A tyrosine in one of the target's loops stands out at this site, because all three binding loops of the starting nanobody, CDR1, CDR2 and CDR3, rest against it. The target is a WYL domain-containing protein.

Target sequence: MNVYEALAEMRRLSEEDRSFSFSFMSYNPTKGTSDGIVYVRRGVLRHRETKEHNKNADLIEGYTDLETGEPRRFYQPLLMTFNGQKLILV

Starting nanobody (VHH): EVQLVESGGGLVQAGGSLRLFCAASGFSISGEIMSWLRQAPGKRREWVAYIFADGSAYYADSVKDRFTISRDNAKNTVSLQMNSLKPEDTAIYFCARVLVKYRGPPGKYLDYWGQGTQVTVSS

The two are predicted to dock like this:
Amino acid sequence: MNVYEALAEMRRLSEEDRSFSFSFMSYNPTKGTSDGIVYVRRGVLRHRETKEHNKNADLIEGYTDLETGEPRRFYQPLLMTFNGQKLILV
Amino acid sequence: EVQLVESGGGLVQAGGSLRLFCAASGFSISGEIMSWLRQAPGKRREWVAYIFADGSAYYADSVKDRFTISRDNAKNTVSLQMNSLKPEDTAIYFCARVLVKYRGPPGKYLDYWGQGTQVTVSS
Repeated sequence: MNVYEALAEMRRLSEEDRSFSFSFMSYNPTKGTSDGIVYVRRGVLRHRETKEHNKNADLIEGYTDLETGEPRRFYQPLLMTFNGQKLILV
Repeated sequence: EVQLVESGGGLVQAGGSLRLFCAASGFSISGEIMSWLRQAPGKRREWVAYIFADGSAYYADSVKDRFTISRDNAKNTVSLQMNSLKPEDTAIYFCARVLVKYRGPPGKYLDYWGQGTQVTVSS
């Protein structure tokens, strides 16, 4: 499964109100740093922001961590696993 | 013209070491996330390591504690020190820039421009 296929499946499941697990490499673009790999045990994607609100909106996914209830984001190029599967980089 | 040129590959016995180099031209690696990836025969390309602008680095579990990615912004190079090599590390190794700052073509997350460098680990 590649990253595009995983993102499409994550969107489909989220529209069905079904959670999934995933992991990504965190990224702070202001500092150019990472706090390491973030593991999300139960998550759903939020509605995607428009480009008018965020210049990089088409590279960012918003999600809700269902174990904490907190809204968070990740960068699509840094997505690593989906439902226990390592993702193929393109 | 943007270019990434990988070098340093070769044939080595299991347990041996190699150091790979990636020379970038046409852009500065300063401020960029750089990565090493590999593709084994008959398999799809997988990530090996990321290095962030501050020098912090992260590794695939299969290479953790054996490989070290580093950057030299002054020389515009990225390197990968590979120790305790295993036959499973046999692959073509590629250097890439991770596209988190650009509106690249839709569906493109990594910039590759090099031919890669072959690493072959014999048992």

With each chain numbered sequentially, not by an antibody scheme, that tyrosine is target Tyr27. Every structure and outcome here reflects a computed picture of the interface, not a laboratory measurement. Each variant makes one replacement in the running best, which at first is the starting design.

## Variant 1: position 58

Changing tyrosine 58 to asparagine seems to leave predicted affinity intact. In CDR2, the tyrosine lies against target Met25, Ser34 and Gly36 and hydrogen-bonds to the Ser34 backbone. Asparagine still meets Met25 and Gly36 and makes its own bond to Ser34, apparently an even exchange. The replacement is not kept.

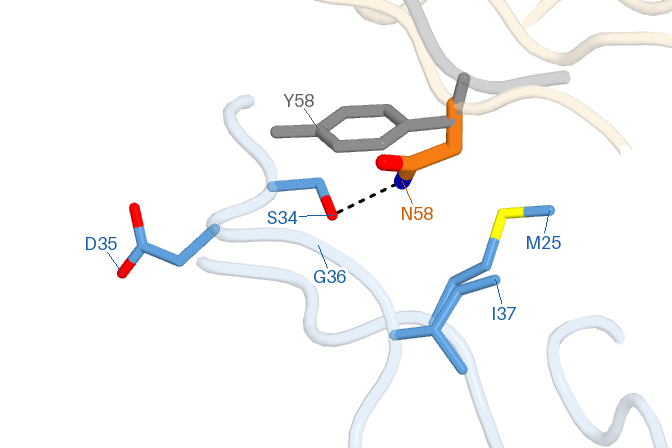
Tyrosine 58 (gray) to asparagine (orange), with target Met25, Ser34 and Gly36 among the residues in blue. The close-ups each come from a single predicted structure, whose polar contacts are dashed; some don't hold up in repeat predictions, and the text doesn't count them.

## Variant 2: position 33

Judged against the running best, isoleucine 33 to tyrosine confers greatly diminished predicted binding. The CDR1 isoleucine sits against target Tyr27. The tyrosine variant cannot be placed reliably, so its contacts are unknown, though a large ring with a polar tip may fit this spot poorly. Isoleucine stays.

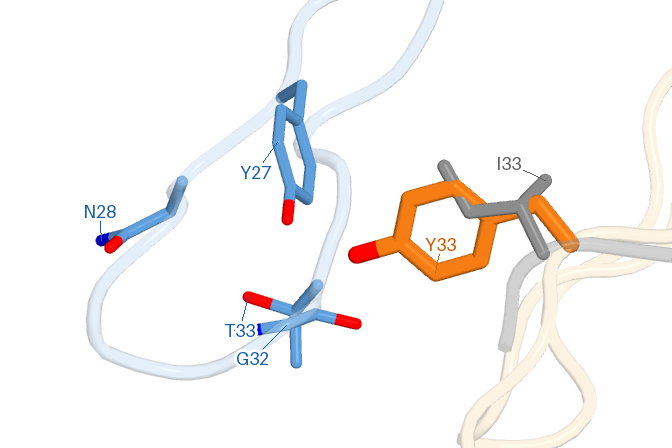
Isoleucine 33 to tyrosine, with target Tyr27, Asn28, Gly32 and Thr33.

## Variant 3: position 33

Against the running best, isoleucine 33 to phenylalanine is predicted to make the nanobody a poorer binder. The ring reaches target Leu78 as well as Tyr27, yet the extra contact does not pay. Since both aromatics lose, ring shape or bulk is the likely problem, perhaps compounded by tyrosine's hydroxyl. Isoleucine is retained.

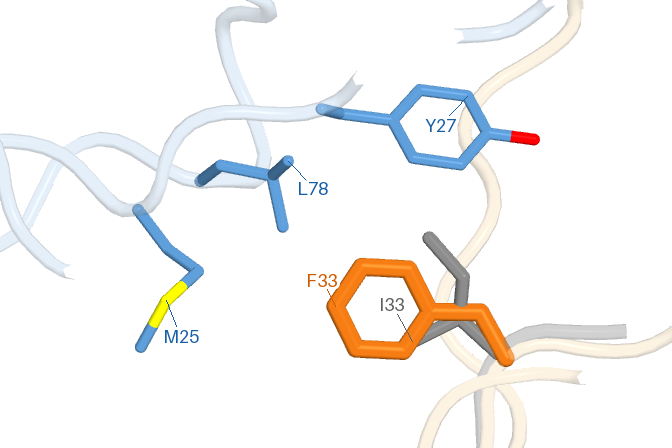
Isoleucine 33 to phenylalanine, with target Met25, Tyr27 and Leu78.

## Variant 4: position 110

In comparison to the running best, the binder carrying leucine 110 to isoleucine shows no change in predicted affinity. This CDR3 residue gives up its packing against target Leu89 and only grazes Val90. Meanwhile binder Leu99 settles against target Leu59, which may compensate. Leucine stays.

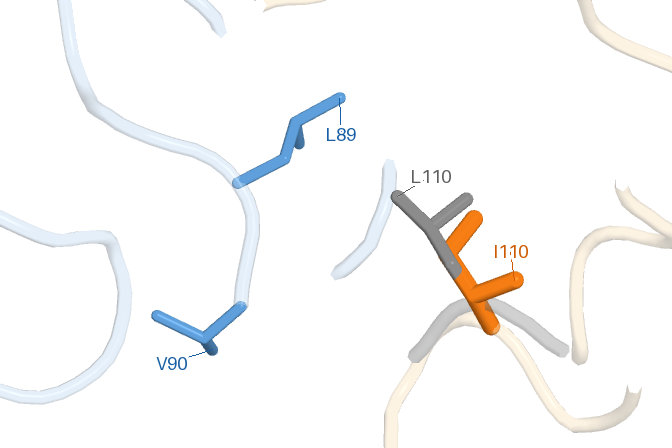
Leucine 110 to isoleucine, with target Leu89 and Val90.

## Variant 5: position 102

Changing tyrosine 102 to asparagine seems to preserve modelled affinity. The CDR3 tyrosine merely brushes target Leu59, whereas asparagine rests against it, hydrogen-bonds to the backbone of target Asn54, and pairs its own backbone with those of target Asn56 and Ala57. Among other gains, binder Lys101 forms a salt bridge with target Asp58. Polar groups must shed water to pair, which may be why these bonds bring no net benefit. The variant is set aside.

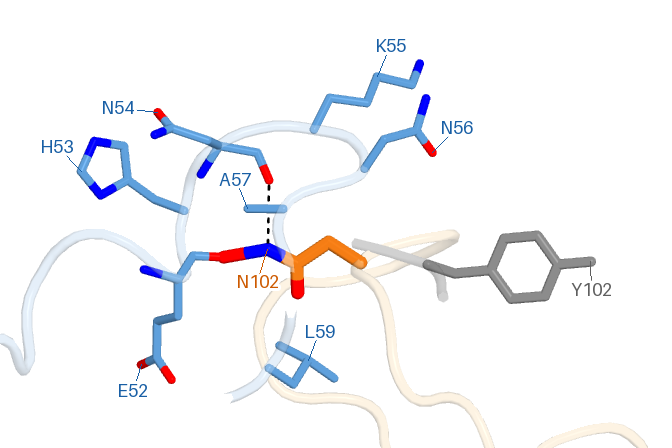
Tyrosine 102 to asparagine, with the old binder laid onto the new pose, beside target Asn54, Asn56, Ala57 and Leu59.

## Variant 6: position 109

Judged against the running best, tyrosine 109 to arginine confers no change in predicted binding. The CDR3 tyrosine contacts target Val3, Tyr4, Leu59, Gln76 and Pro77 and hydrogen-bonds to Gln76. Arginine, whose long stem can pack on nonpolar surfaces, retains only Tyr4 and Leu59. A residue with many contacts can evidently be replaceable, although tyrosine stays.

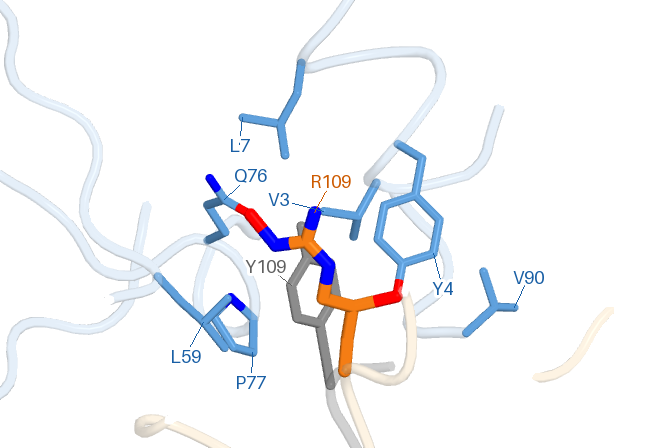
Tyrosine 109 to arginine, with target Val3, Tyr4, Leu59, Gln76 and Pro77.

## Variant 7: position 112

Against the running best, tyrosine 112 to leucine is predicted to leave binding unchanged. Neither side chain at this CDR3 position touches the target consistently. Binder Gly107 and Tyr109 lose contacts with target Tyr4 at no apparent cost, and the replacement is not carried forward.

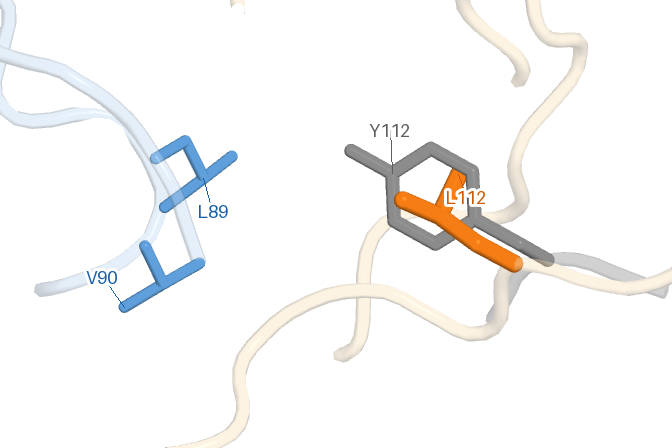
Tyrosine 112 to leucine, with target Leu89 and Val90.

## Variant 8: position 100

In comparison to the running best, the binder carrying valine 100 to tyrosine shows a loss of predicted affinity. Both CDR3 side chains lie against target Tyr27 and Tyr75, so the differences arise elsewhere. The loop gains contacts with target Pro77 and Val90, but hydrogen bonds disappear between binder Ala53 and target Gly32 and between binder Gly107 and target Tyr4. The larger ring plausibly shifts how the nanobody sits. Valine stays.

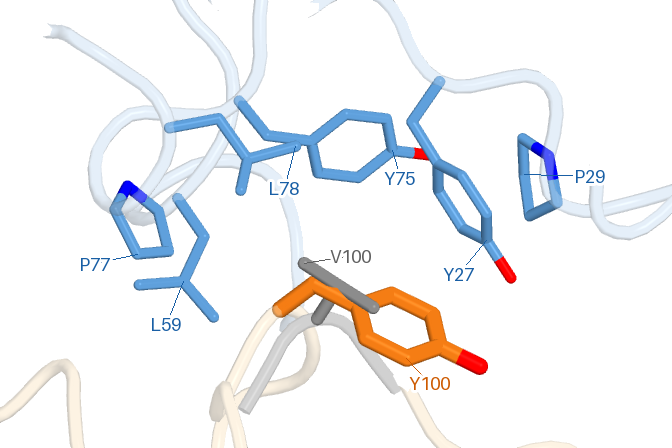
Valine 100 to tyrosine, with target Tyr27, Tyr75, Pro77 and Leu78.

## Variant 9: position 107

Changing glycine 107 to tryptophan seems to leave computed affinity intact. This CDR3 position hydrogen-bonds to target Tyr4 through its backbone, which either residue can supply. The large indole adds no packing of its own, although binder Tyr109 now reaches target Leu7. Glycine is retained.

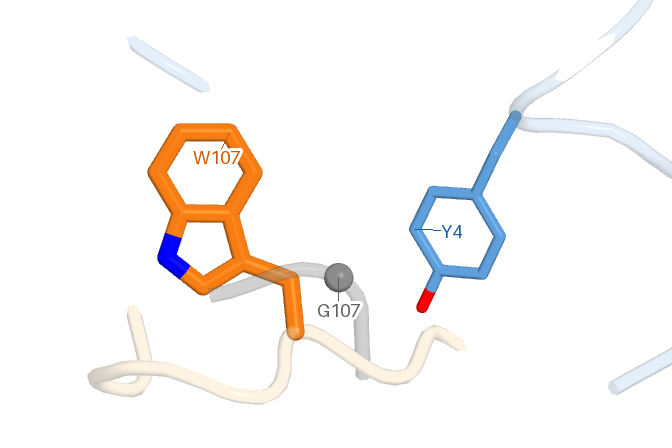
Glycine 107 to tryptophan, with target Tyr4.

## Variant 10: position 53

Judged against the running best, alanine 53 to proline confers improved predicted binding. The CDR2 alanine touches target Gly32 and shares a backbone hydrogen bond with it. Proline, which has no amide hydrogen, keeps the packing, and the backbone bond passes to binder Asp54. Its ring restricts backbone motion and may hold CDR2 in a shape that suits the target loop. This variant becomes the running best.

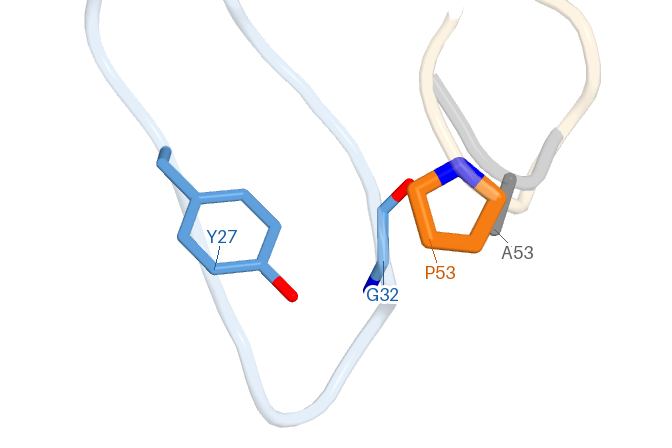
Alanine 53 to proline, with target Tyr27 and Gly32.

## Variant 11: position 109

Against the running best, tyrosine 109 to glutamate is predicted to leave binding about the same. The ring's broad packing and its bond to target Gln76 give way to a faint contact with target Tyr4, and binder Val100 loses a contact with target Leu78. The contacts do not explain why so much can go without penalty. Tyrosine stays.

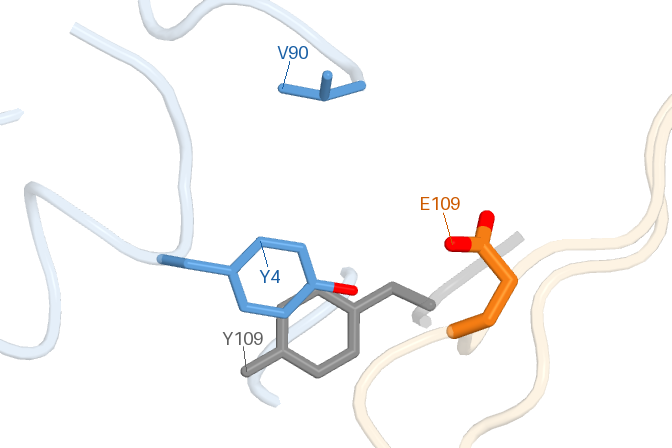
Tyrosine 109 to glutamate, with the old binder laid onto the new pose, beside target Tyr4 and Val90.

## Variant 12: position 102

In comparison to the running best, the binder carrying tyrosine 102 to phenylalanine shows no change in expected affinity. Tyrosine grazes target Leu59, while phenylalanine skims the stretch from Asn56 to Leu59. Neither ring is firmly seated, so the hydroxyl probably matters little. The replacement is not kept.

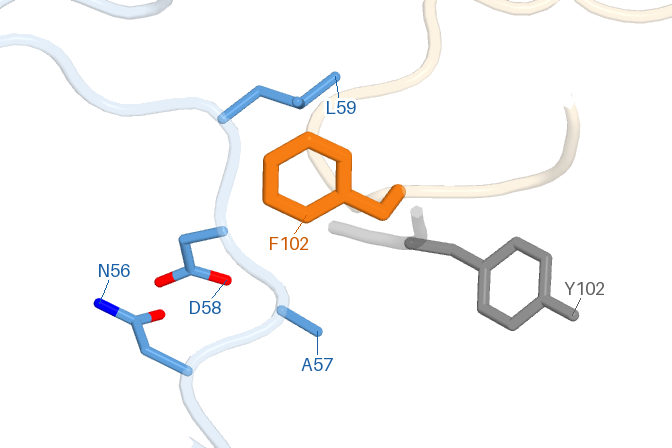
Tyrosine 102 to phenylalanine, with the old binder laid onto the new pose, beside target Asn56 through Leu59.

## Variant 13: position 54

Changing aspartate 54 to tyrosine seems to diminish predicted affinity. The backbone bond from this CDR2 position to target Gly32 survives, but the packing moves from target Thr33 to Lys31 and Gly32. A short polar side chain may fit beside Thr33 in a way the long ring cannot. Aspartate stays.

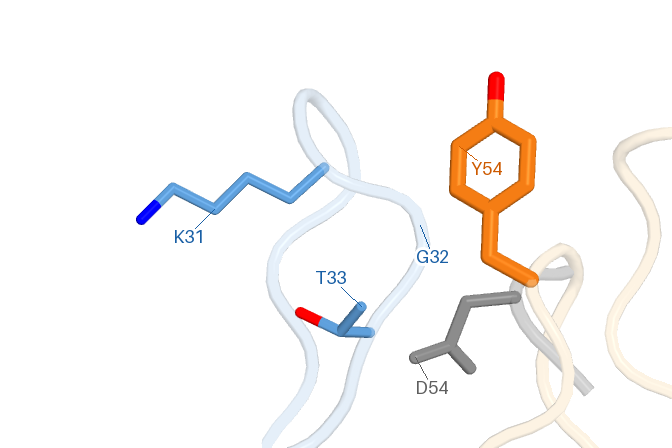
Aspartate 54 to tyrosine, with target Lys31, Gly32 and Thr33.

## Variant 14: position 100

Judged against the running best, valine 100 to proline confers no change in modelled binding. Valine contacts target Tyr27, Tyr75 and Leu78, whereas proline lies on target Leu59. Binder Leu99 moves in to cover target Tyr27, Tyr75 and Pro77, suggesting that a neighboring aliphatic residue can take over valine's job. Valine is retained.

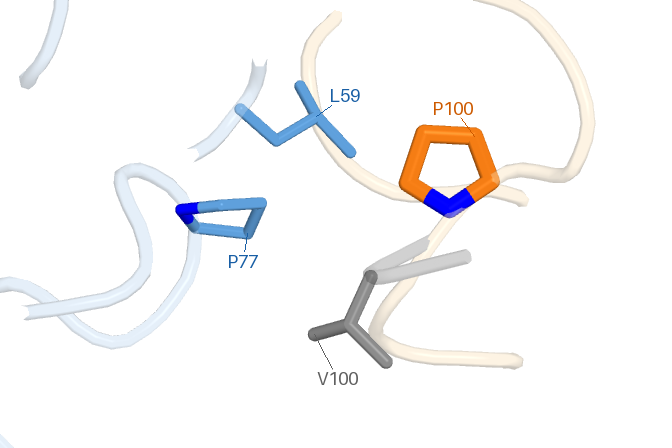
Valine 100 to proline, with the old binder laid onto the new pose, beside target Leu59 and Pro77.

## Variant 15: position 54

Against the running best, aspartate 54 to asparagine is predicted to leave binding unchanged. The neutral amide, similar in size to aspartate, preserves both the backbone bond to target Gly32 and the contact with Thr33. Set beside the tyrosine result, this suggests that size matters more here than charge. Aspartate stays.

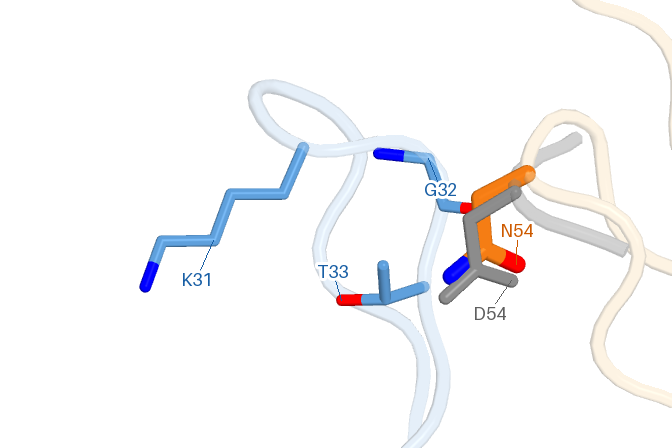
Aspartate 54 to asparagine, with target Lys31, Gly32 and Thr33.

## Variant 16: position 99

In comparison to the running best, the binder carrying leucine 99 to asparagine shows a gain in predicted affinity. Both residues make only glancing contact with target Leu59 and Pro77, and binder Val100 loses its contact with target Leu78, so the contacts do not account for the gain. An effect on the shape or solvation of CDR3 is possible. Asn99 joins Pro53 in the running best.

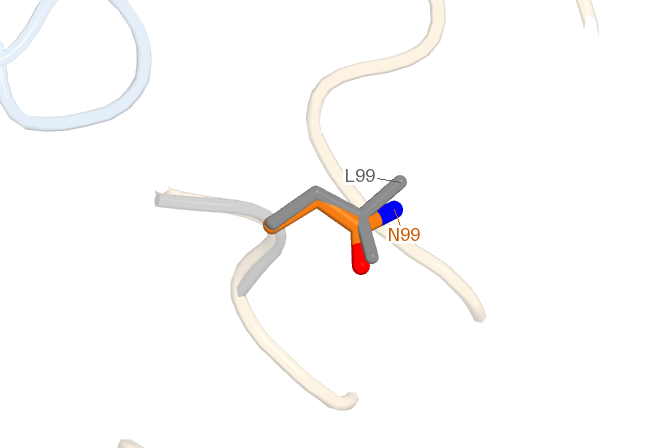
Leucine 99 to asparagine, with no target residue close enough to be drawn.

## Variant 17: position 58

Changing tyrosine 58 to asparagine in this background seems to enhance predicted affinity. Tyrosine's hydrogen bonds to the backbone of target Ser34 and Gly36 give way to a bond with Ser34, while packing against Met25 and Gly36 persists. In addition, binder framework residue Trp47 gains contacts with target Ile37 and Leu89, and binder Asp54 bonds to target Thr33.

The same replacement is neutral in variant 1, where asparagine makes the same local contacts. The smaller side chain may therefore let its neighbors settle closer only once Pro53, Asn99 or both are present in the binder. This variant becomes the running best.

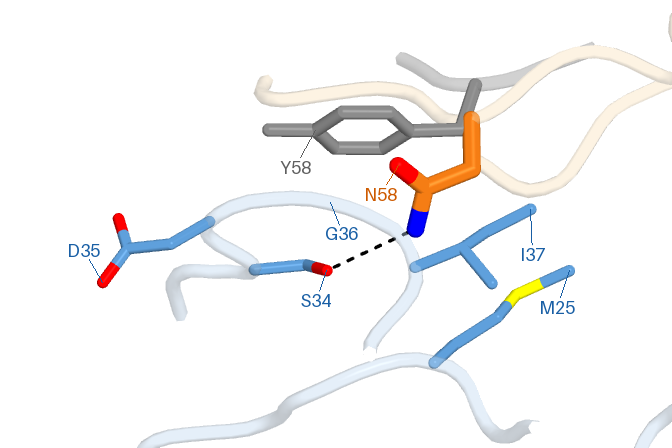
Tyrosine 58 to asparagine, with target Met25, Ser34, Gly36 and Ile37.

## Variant 18: position 53

Judged against the running best, proline 53 to tyrosine confers greatly diminished predicted binding. Where proline touches only target Gly32, tyrosine also reaches Lys31 and hydrogen-bonds to the backbone of Pro29 and Gly32. However, binder Trp47, Asp54 and Asn58 lose interactions with target Ile37, Thr33 and Gly36, respectively. Added bulk, perhaps together with the loss of proline's constraint, appears to unseat CDR2. Proline stays.

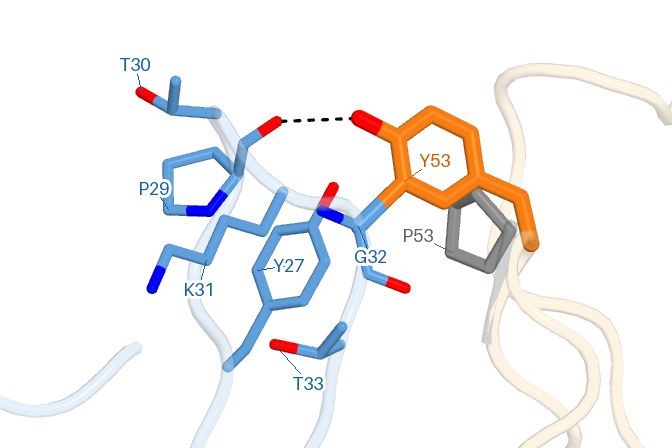
Proline 53 to tyrosine, with target Pro29, Lys31, Gly32 and Thr33.

## What the target favors

The best design overall is variant 17, which combines alanine 53 to proline, leucine 99 to asparagine and tyrosine 58 to asparagine. It is predicted to bind far better than the start, and its interface is modelled with confidence.

Final sequence: EVQLVESGGGLVQAGGSLRLFCAASGFSISGEIMSWLRQAPGKRREWVAYIFPDGSANYADSVKDRFTISRDNAKNTVSLQMNSLKPEDTAIYFCARVNVKYRGPPGKYLDYWGQGTQVTVSS

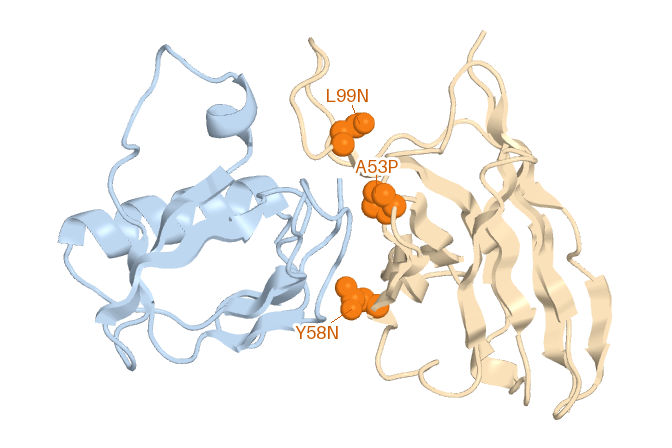
The final complex, with the target pale blue, the binder pale orange, and side chains that differ from the start as orange spheres.

The predictions favor a nonpolar center in which binder Ile33, Tyr50, Phe52 and Val100 together cover target Met25, Tyr27, Tyr75 and Leu78, while framework Trp47 extends the packing to target Ile37, Met80 and Leu89. Binder positions 47, 50 and 52 are not varied, so their role is inferred from contacts alone. Positions 33 and 100 favor compact aliphatic side chains over the aromatic ones tried.

Along the target loop from Gly32 to Gly36, the predictions favor a compact CDR2, with proline at 53, a short polar residue such as aspartate or asparagine at 54 and, alongside the other retained replacements, asparagine at 58. In CDR3 they prefer asparagine to leucine at 99, while positions 102, 107, 109, 110 and 112 tolerate every replacement tried. The main thing to avoid is a new aromatic ring at binder position 33, 53, 54 or 100, where each one tried lowers predicted affinity, even when it adds contacts.